Redesigning a nanobody against a non-heme iron oxygenase ferredoxin subunit

A tryptophan stands out on one strand of the target, the ferredoxin subunit of a non-heme iron oxygenase, with a lysine and several aliphatic residues nearby. The binder is a nanobody directed at this patch. All structures and binding changes described here are computed, and none is measured.

Target sequence: MEGVMEYKRVARVTDLPPGQRLAVWISGVKVMLVNVDGNIFAVDEQCTHMRCSLLTGALRGTIISCPCHLAEFDLRDGKVLKGPATVALPTYKVKIEGDEILVEEKPPEIV

Starting nanobody: QVQLVESGGGSVQAGGSLRLSCAASGSISRIDEFGWYRQAPGKQRELVAAISYPGGTNYADFVKGRFTISRDNAKNTVYLQMNSLKPEDTAVYYCKAEVYDLGPPPTYSEYWGQGTQVTVSS

This is the structural model for those sequences.
């Protein structure tokens, strides 16, 4: 059953106009939604270096900078573009259904 | 500037319920997240529950379904319904509000209430 994912309605498109960011809790994970020119990306809200919030980081195209130590990540795939972070930013698949933003639900890490 | 006023604290017997409220006022465009935190004597302040603007929630593990956080965005108010209270829930409960402004430069502000005492007797 290829391609089946659990998605959750997490916000409305009208809550996230182009250029805006919005944090939302999804199954115990704080996810940052970012609207870049009509494209909505979903990533972990916290930088992988020291867990600083990315919500106030500089945004340049699809590149987000962590405000604490200036690590840079590509929102499209979470790749680290500039340290000190060494771990990719977790990303989540997004669907738009009418005015609804749906994000894939990932289970909490099991240790 | 945002001011937070908590209410609804008090004393209750074990197994009882309390409903905390926290109203935000002042110059507010949008409160991006509300949270409830608690601090018992001799312990560090800990998260109880958080709720984002669209309504997504997060609960500390010790809540175990006993507490429910909710918000009324029109009133800029957050609530914590606390059921099945235990003596270990005795603490000062603090309301937190987070505001993000993406203007140049982007800013983050957090605001705290004064706290409200919850006391649960055996």
């Amino acid at each position: 059953m290829e391609g089946v994912m659990e998605y959750k309605r997490v916000a409305r498109v009208t809550d996230l106009p182009p250029g805006q960011r919005l944090a939302v809790w999804i199954s115990g994970v704080k996810v940052m939604l970012v609207n870049v020119d009509g494209n909505i990306f979903a990533v972990d809200e916290q930088c992988t270096h020291m867990r600083c919030s990315l919500l106030t980081g500089a945004l340049r195209g699809t590149i987000i900078s962590c405000p604490c130590h200036l690590a840079e990540f590509d929102l499209r795939d979470g790749k680290v573009l500039k340290g000190p972070a060494t771990v990719a930013l977790p990303t989540y698949k997004v669907k738009i259904e009418g005015d609804e933003i749906l994000v894939e639900e990932k289970p909490p890490e099991i240790v | 500037q945002v001011q937070l006023v908590e209410s609804g604290g008090g004393s209750v017997q074990a197994g009882g319920s309390l409903r905390l409220s926290c109203a935000a006022s002042g110059s507010i465009s949008r409160i991006d997240e509300f949270g409830w935190y608690r601090q018992a004597p001799g312990k560090q302040r800990e998260l109880v529950a958080a709720i984002s603007y669209p309504g997504g929630t997060n609960y500390a593990d010790f809540v175990k379904g006993r507490f429910t956080i909710s918000r009324d965005n029109a009133k800029n108010t957050v609530y914590l319904q606390m059921n099945s209270l235990k003596p270990e829930d005795t603490a000062v409960y603090y309301c937190k509000a987070e505001v993000y402004d993406l203007g140049p430069p982007p800013t983050y502000s957090e605001y705290w209430g004064q706290g409200t005492q919850v006391t649960v007797s055996s």

Numbering runs sequentially along each chain, without an antibody scheme. Substitutions are always in the binder. Each variant is built on and compared with the reference, the best design up to that point.

Variant 1. R30H replaces a CDR1 arginine that hydrogen-bonds to the backbone of target D15. With it, the binder is predicted to bind less readily, and the reference stays. No reliable binding geometry emerges. Histidine may be too short to reach the backbone as arginine does.

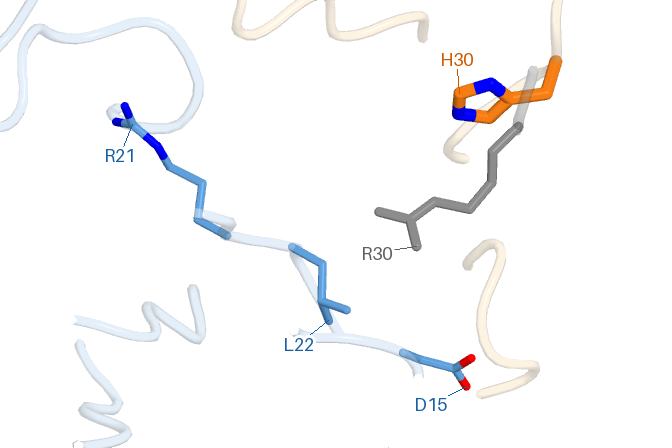
R30H beside target D15, R21 and L22, with the old side chain gray, the new one orange and target residues blue. Only one of the repeated predictions is pictured each time, with dashes for its possible hydrogen bonds; the text counts only contacts that most of the models share.

Variant 2. N58Y enlarges a CDR2 asparagine that rests against the target's tryptophan, W25. In its presence, modelled binding appears diminished, so it is dropped. The binder's placement becomes uncertain. An aromatic ring seems a natural partner for tryptophan, and the contacts do not explain the loss.

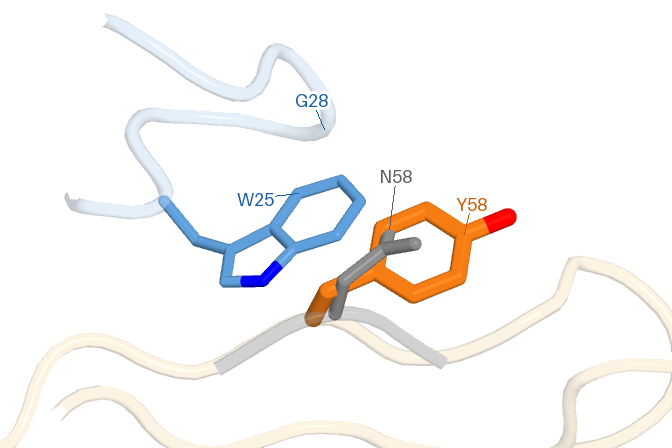
N58Y with target W25 and G28.

Variant 3. S52Y alters a CDR2 serine that only grazes target A23, V24 and W25. Adding it should make binding weaker, by prediction, and it is set aside. The complex has no dependable arrangement, perhaps because there is too little room for a ring so close to the target strand.

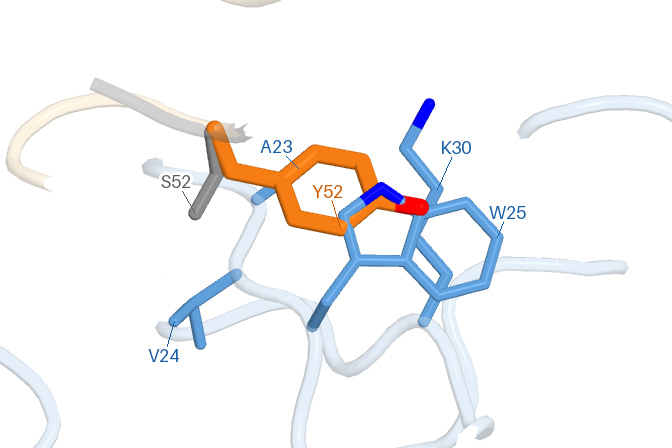
S52Y overlaid on the reference pose, with target A23, V24, W25 and K30.

Variant 4. E33I removes a CDR1 glutamate that hydrogen-bonds to target W25 and forms a salt bridge with target K30. The binder is now expected to bind less readily, and the glutamate stays. The variant cannot be placed with confidence. Isoleucine can make neither polar interaction, which probably accounts for the decline.

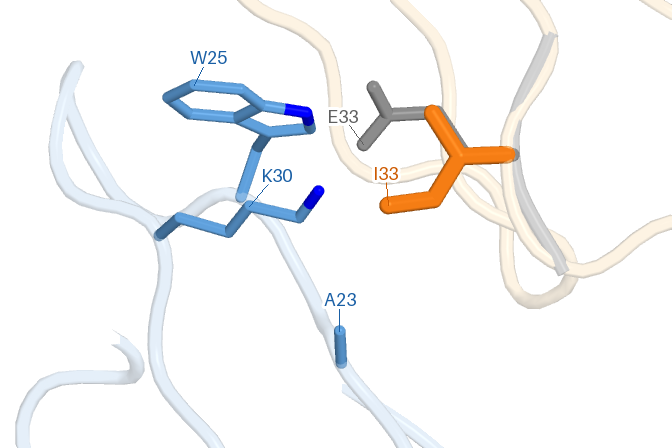
E33I overlaid on the reference pose, with target A23, W25 and K30.

Variant 5. L102E puts an acid in place of a CDR3 leucine lying against target Q20 and R21. Predicted binding appears enhanced, and this becomes the reference. E102 still touches Q20, while binder R30 loses its bond to target D15 and binder P106 leaves target T56. A negative charge may suit the surroundings of R21, though the new contacts do not establish that.

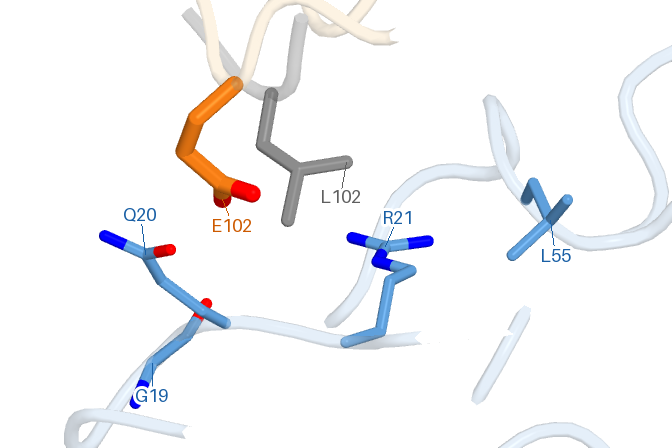
L102E with target G19, Q20, R21 and L55.

Variant 6. P54Y replaces a CDR2 proline nestled among target A11, L22 and V24. The change is predicted to make binding much weaker and is discarded. No convincing pose results. This nonpolar patch probably fits a compact side chain, and proline may also hold the loop in shape.

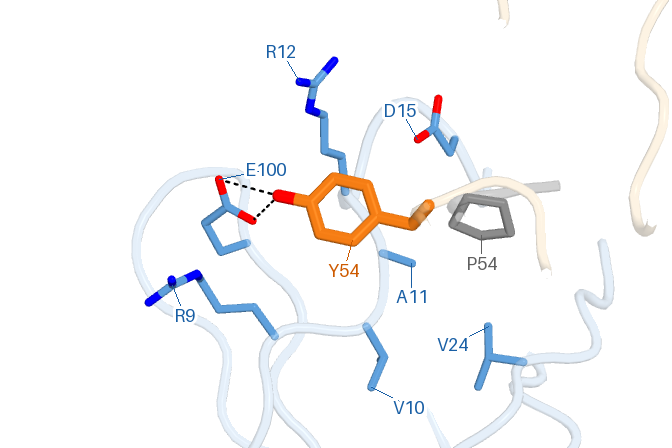
P54Y with target residues including V10, A11, D15 and V24.

Variant 7. D32F changes a CDR1 aspartate that brushes target L22 and A23. With it, the binder is expected to bind far less readily, so the aspartate stays. The binder's position is left unresolved. Nonpolar neighbors do not guarantee space for a ring, and crowding is one possible cause.

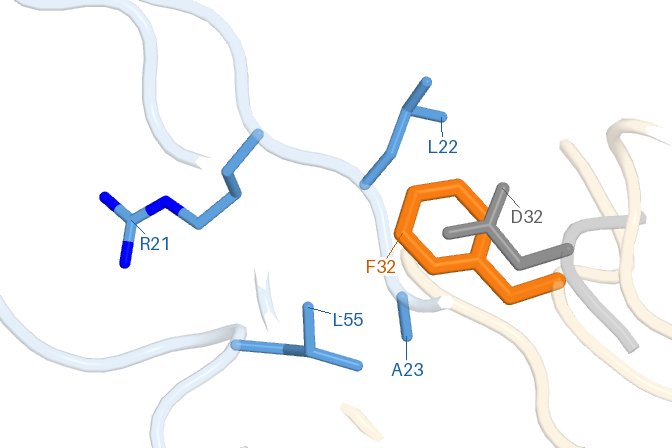
D32F with target R21, L22, A23 and L55.

Variant 8. R30E reverses the charge of an arginine that, in the current reference, hydrogen-bonds to the backbone of target R21. Modelled binding appears greatly diminished, and the reference stands. Placement is unreliable. Glutamate cannot donate a hydrogen bond to a backbone carbonyl, so this result and R30H together suggest a need for a long donor.

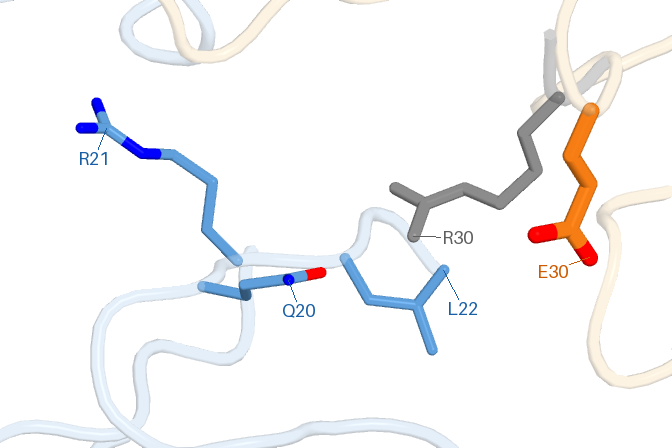
R30E overlaid on the reference pose, with target Q20, R21 and L22.

Variant 9. Y100P+Y108F alters two CDR3 tyrosines, both in contact with target L55. Adding the pair is predicted to make binding much weaker, and neither is kept. No trustworthy complex emerges. Proline could distort the loop and phenylalanine lacks a hydroxyl, but their effects cannot be separated.

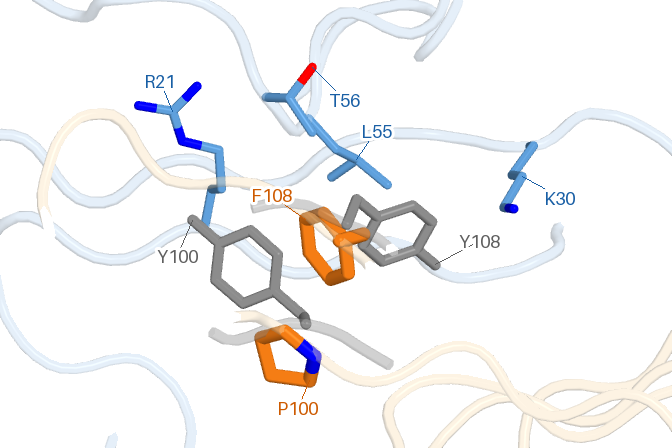
Y100P+Y108F with target R21, K30, L55 and T56.

Variant 10. P54R puts a long, charged side chain where proline meets target A11, L22 and V24. The binder is now expected to bind far less readily, and proline stays. The pose is again uncertain. Like tyrosine, arginine may be too large for the patch, and it also gives up proline's rigidity.

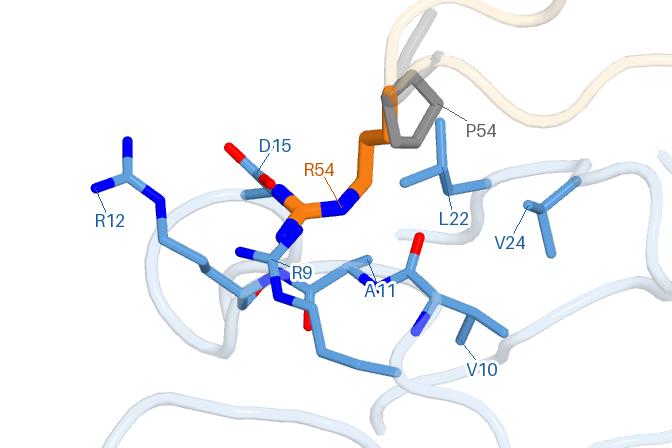
P54R overlaid on the reference pose, with target residues including A11, D15, L22 and V24.

Variant 11. S52D+Y100H changes the serine that skims target A23, V24 and W25, along with a tyrosine touching target L55. In their presence, computed binding appears enhanced, and both enter the reference. D52 lies against V24 and W25 and hydrogen-bonds to the W25 backbone. H100 touches target R21 and L55 and bonds to the L55 backbone. Binder D32, Y53 and P54 also gain contact with target L22, D15 and V10, respectively. Modestly sized polar groups may let the binder settle closer, but neither substitution can be credited alone.

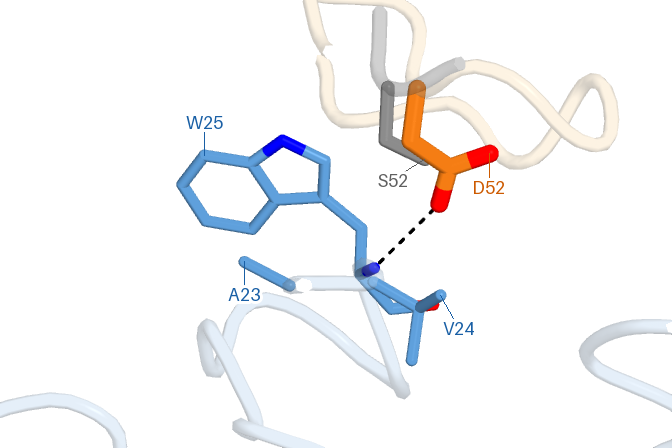
S52D with target A23, V24 and W25.

Variant 12. E33D shortens the glutamate that leans on and hydrogen-bonds to target W25 while pairing with target K30. Adding it is predicted to make binding tighter, and it is carried forward. D33 keeps the hydrogen bond and salt bridge, though it no longer leans on W25. A shorter acid may hold the same partners with less flexibility.

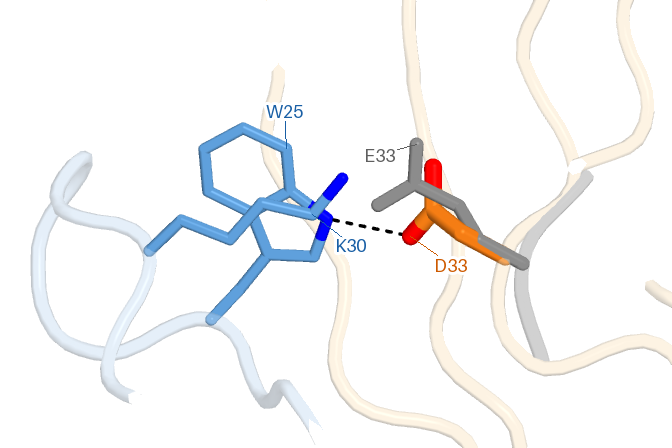
E33D with target W25 and K30.

Variant 13. N58F swaps the asparagine beside target W25 for a nonpolar ring. The binder is now expected to bind more readily, and this becomes the reference. F58 covers target W25 and G28, and binder framework residue L47 joins it against W25. In CDR3, H100 gains a hydrogen bond to target Q20, H100 and E102 lose interactions with target R21, and K96 comes near the like-charged target K30. Better burial of the tryptophan plausibly outweighs these costs. N58Y was tried on a different reference, so the hydroxyl alone need not explain the contrast.

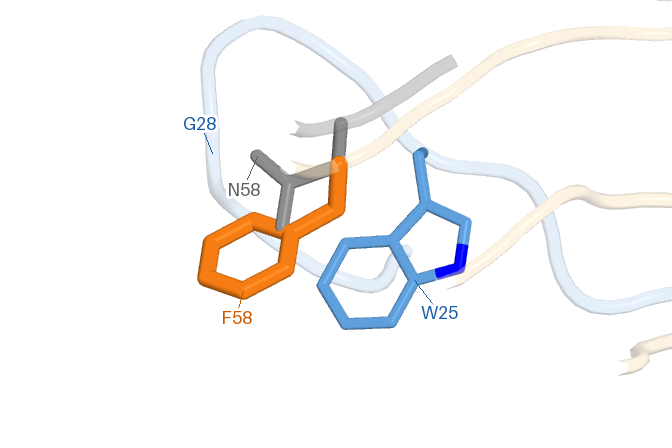
N58F with target W25 and G28.

Variant 14. F58M exchanges the ring over target W25 and G28 for a flexible chain. In its presence, predicted binding appears greatly diminished, so phenylalanine stays. M58 reaches W25 but not G28. Binder L47 leaves W25, and binder E102 and P106 lose interactions with target Q20. Nonpolar character alone seems insufficient, and the flat shape probably matters.

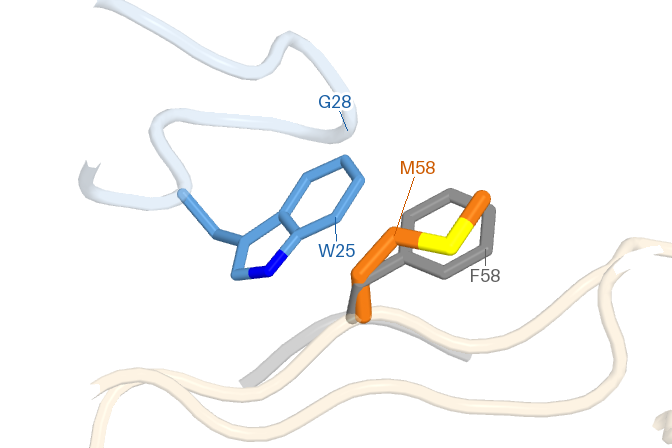
F58M with target W25 and G28.

Variant 15. P54V+G56L replaces the proline against target V10, A11, L22 and V24, plus a CDR2 glycine at the edge of target W25. By prediction, the pair should make binding much weaker, and it is dropped. No credible pose is found. Proline and glycine both have unusual backbone preferences, so either loss could reshape the loop.

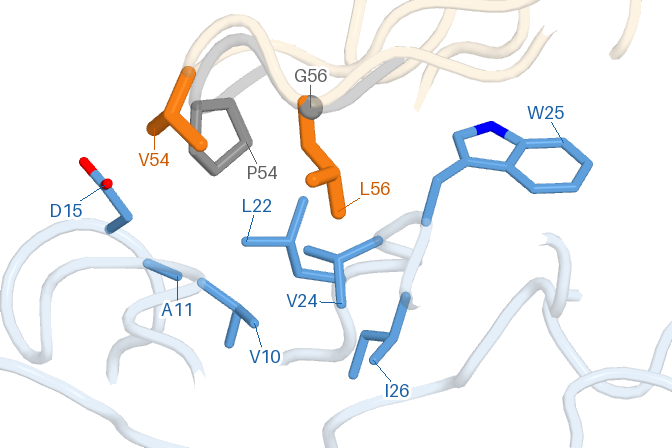
P54V+G56L overlaid on the reference pose, with target residues including A11, L22, V24 and W25.

Variant 16. D33S removes the charge from the aspartate linking target W25 and K30. With it, the binder is predicted to bind far less readily, and the reference stands. S33 makes no lasting contact. Binder D52 stops resting on W25, and binder E102 and P106 lose interactions with target Q20. A short, neutral hydroxyl apparently cannot replace the carboxylate.

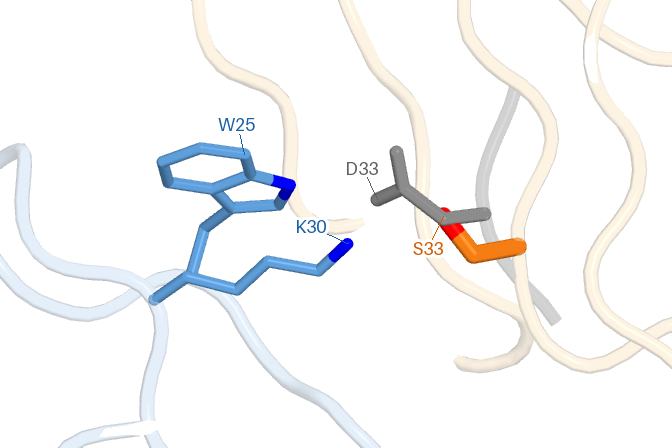
D33S with target W25 and K30.

Variant 17. D33I replaces the same partner of target W25 and K30 with a branched hydrocarbon. Modelled binding appears greatly diminished, so aspartate stays. I33 touches target A23 and K30 without either polar interaction. Binder H100 regains target R21 and L55, while binder D32 and D52 lose packing against target L22 and W25. As E33I suggests, nonpolar contact seems a poor exchange for the acid.

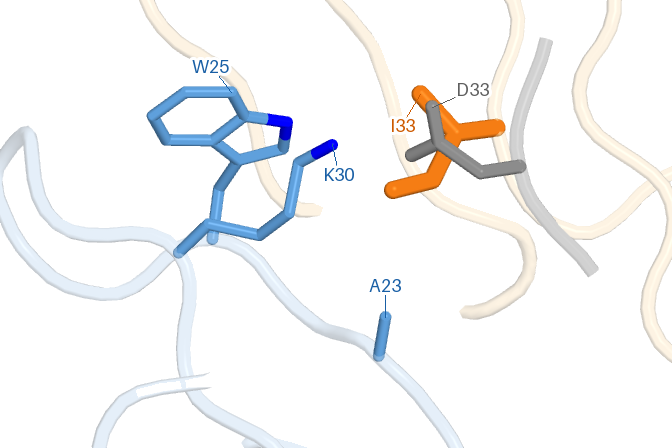
D33I with target A23, W25 and K30.

Variant 18. T57P changes a CDR2 threonine that has only glancing contact with target W25. Adding it is expected to make binding much weaker, and it is discarded. P57 is just as peripheral, but binder L47 leaves W25 and binder D32 leaves target L22, even as binder H100 and E102 recover interactions with target R21. Proline may act indirectly, by constraining the backbone next to F58.

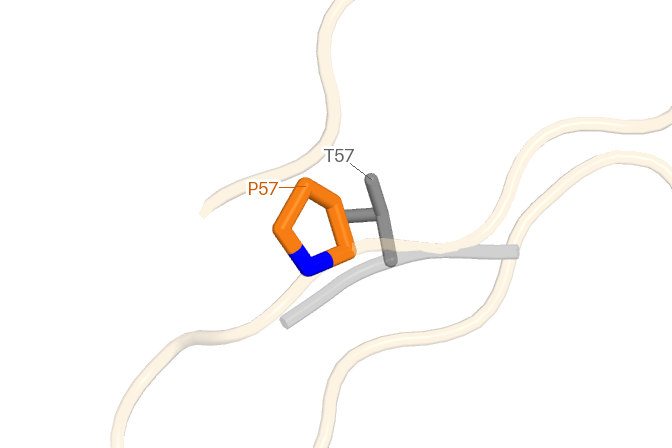
T57P, with no target residue close enough to be drawn.

Variant 19. D33E+F58Y lengthens the acid that engages target W25 and K30 and adds a hydroxyl to the ring over target W25 and G28. The binder is now predicted to bind less readily, and neither substitution is kept. Both residues retain their partners, but binder D52 no longer rests against W25. Variant 12 suggests that the longer acid contributes, while the hydroxyl's share is unknown.

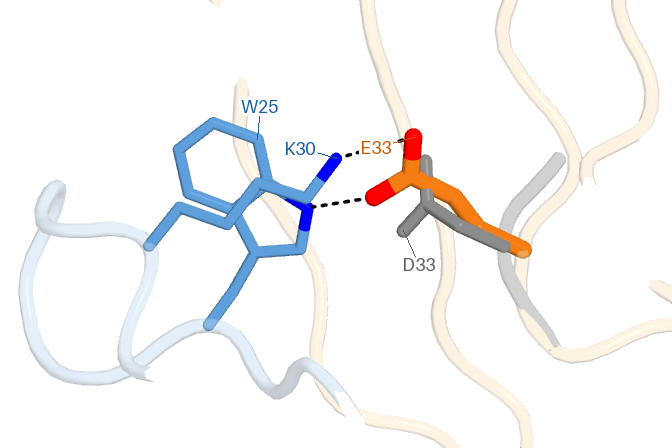
D33E with target W25 and K30.

The best design overall is variant 13, which carries E33D+S52D+N58F+Y100H+L102E. Its predicted binding is far better than that of the starting nanobody, and its interface is modelled with confidence.

Final nanobody: QVQLVESGGGSVQAGGSLRLSCAASGSISRIDDFGWYRQAPGKQRELVAAIDYPGGTFYADFVKGRFTISRDNAKNTVYLQMNSLKPEDTAVYYCKAEVHDEGPPPTYSEYWGQGTQVTVSS

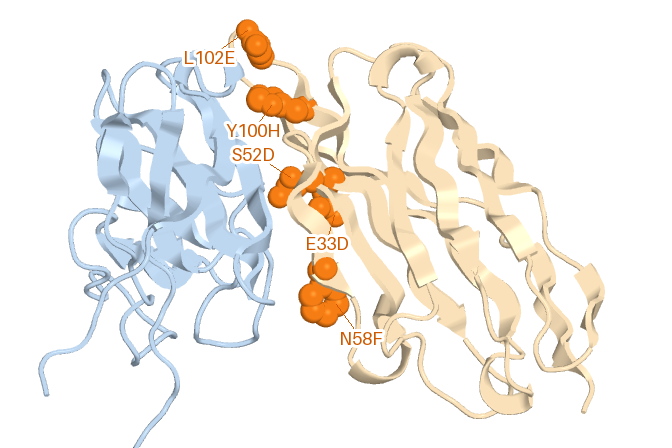
The final complex, with the target pale blue, the binder pale orange and side chains that differ from the start as orange spheres.

Against this target, the predictions favor a binder organized around target W25 and K30. Position 33 needs an acid that engages both, preferably aspartate, and binder E98 also pairs with K30. Phenylalanine at 58 covers W25 alongside binder L47 and A50, while aspartate at 52 reaches the W25 backbone. Proline at 54 fits the target's V10, A11, L22 and V24 patch, and arginine at 30 supplies a hydrogen bond to the target backbone. In CDR3, H100, E102 and P106 meet target Q20, and Y108 meets target R21 and L55. Support for D52 and H100 comes only as a pair.

The predictions disfavor neutral residues at 33, large rings at 32 or 52, bulk at 54, methionine at 58, proline at 57, and histidine or glutamate at 30. They favor keeping the shape of CDR2 and fitting its side chains closely around the target's tryptophan.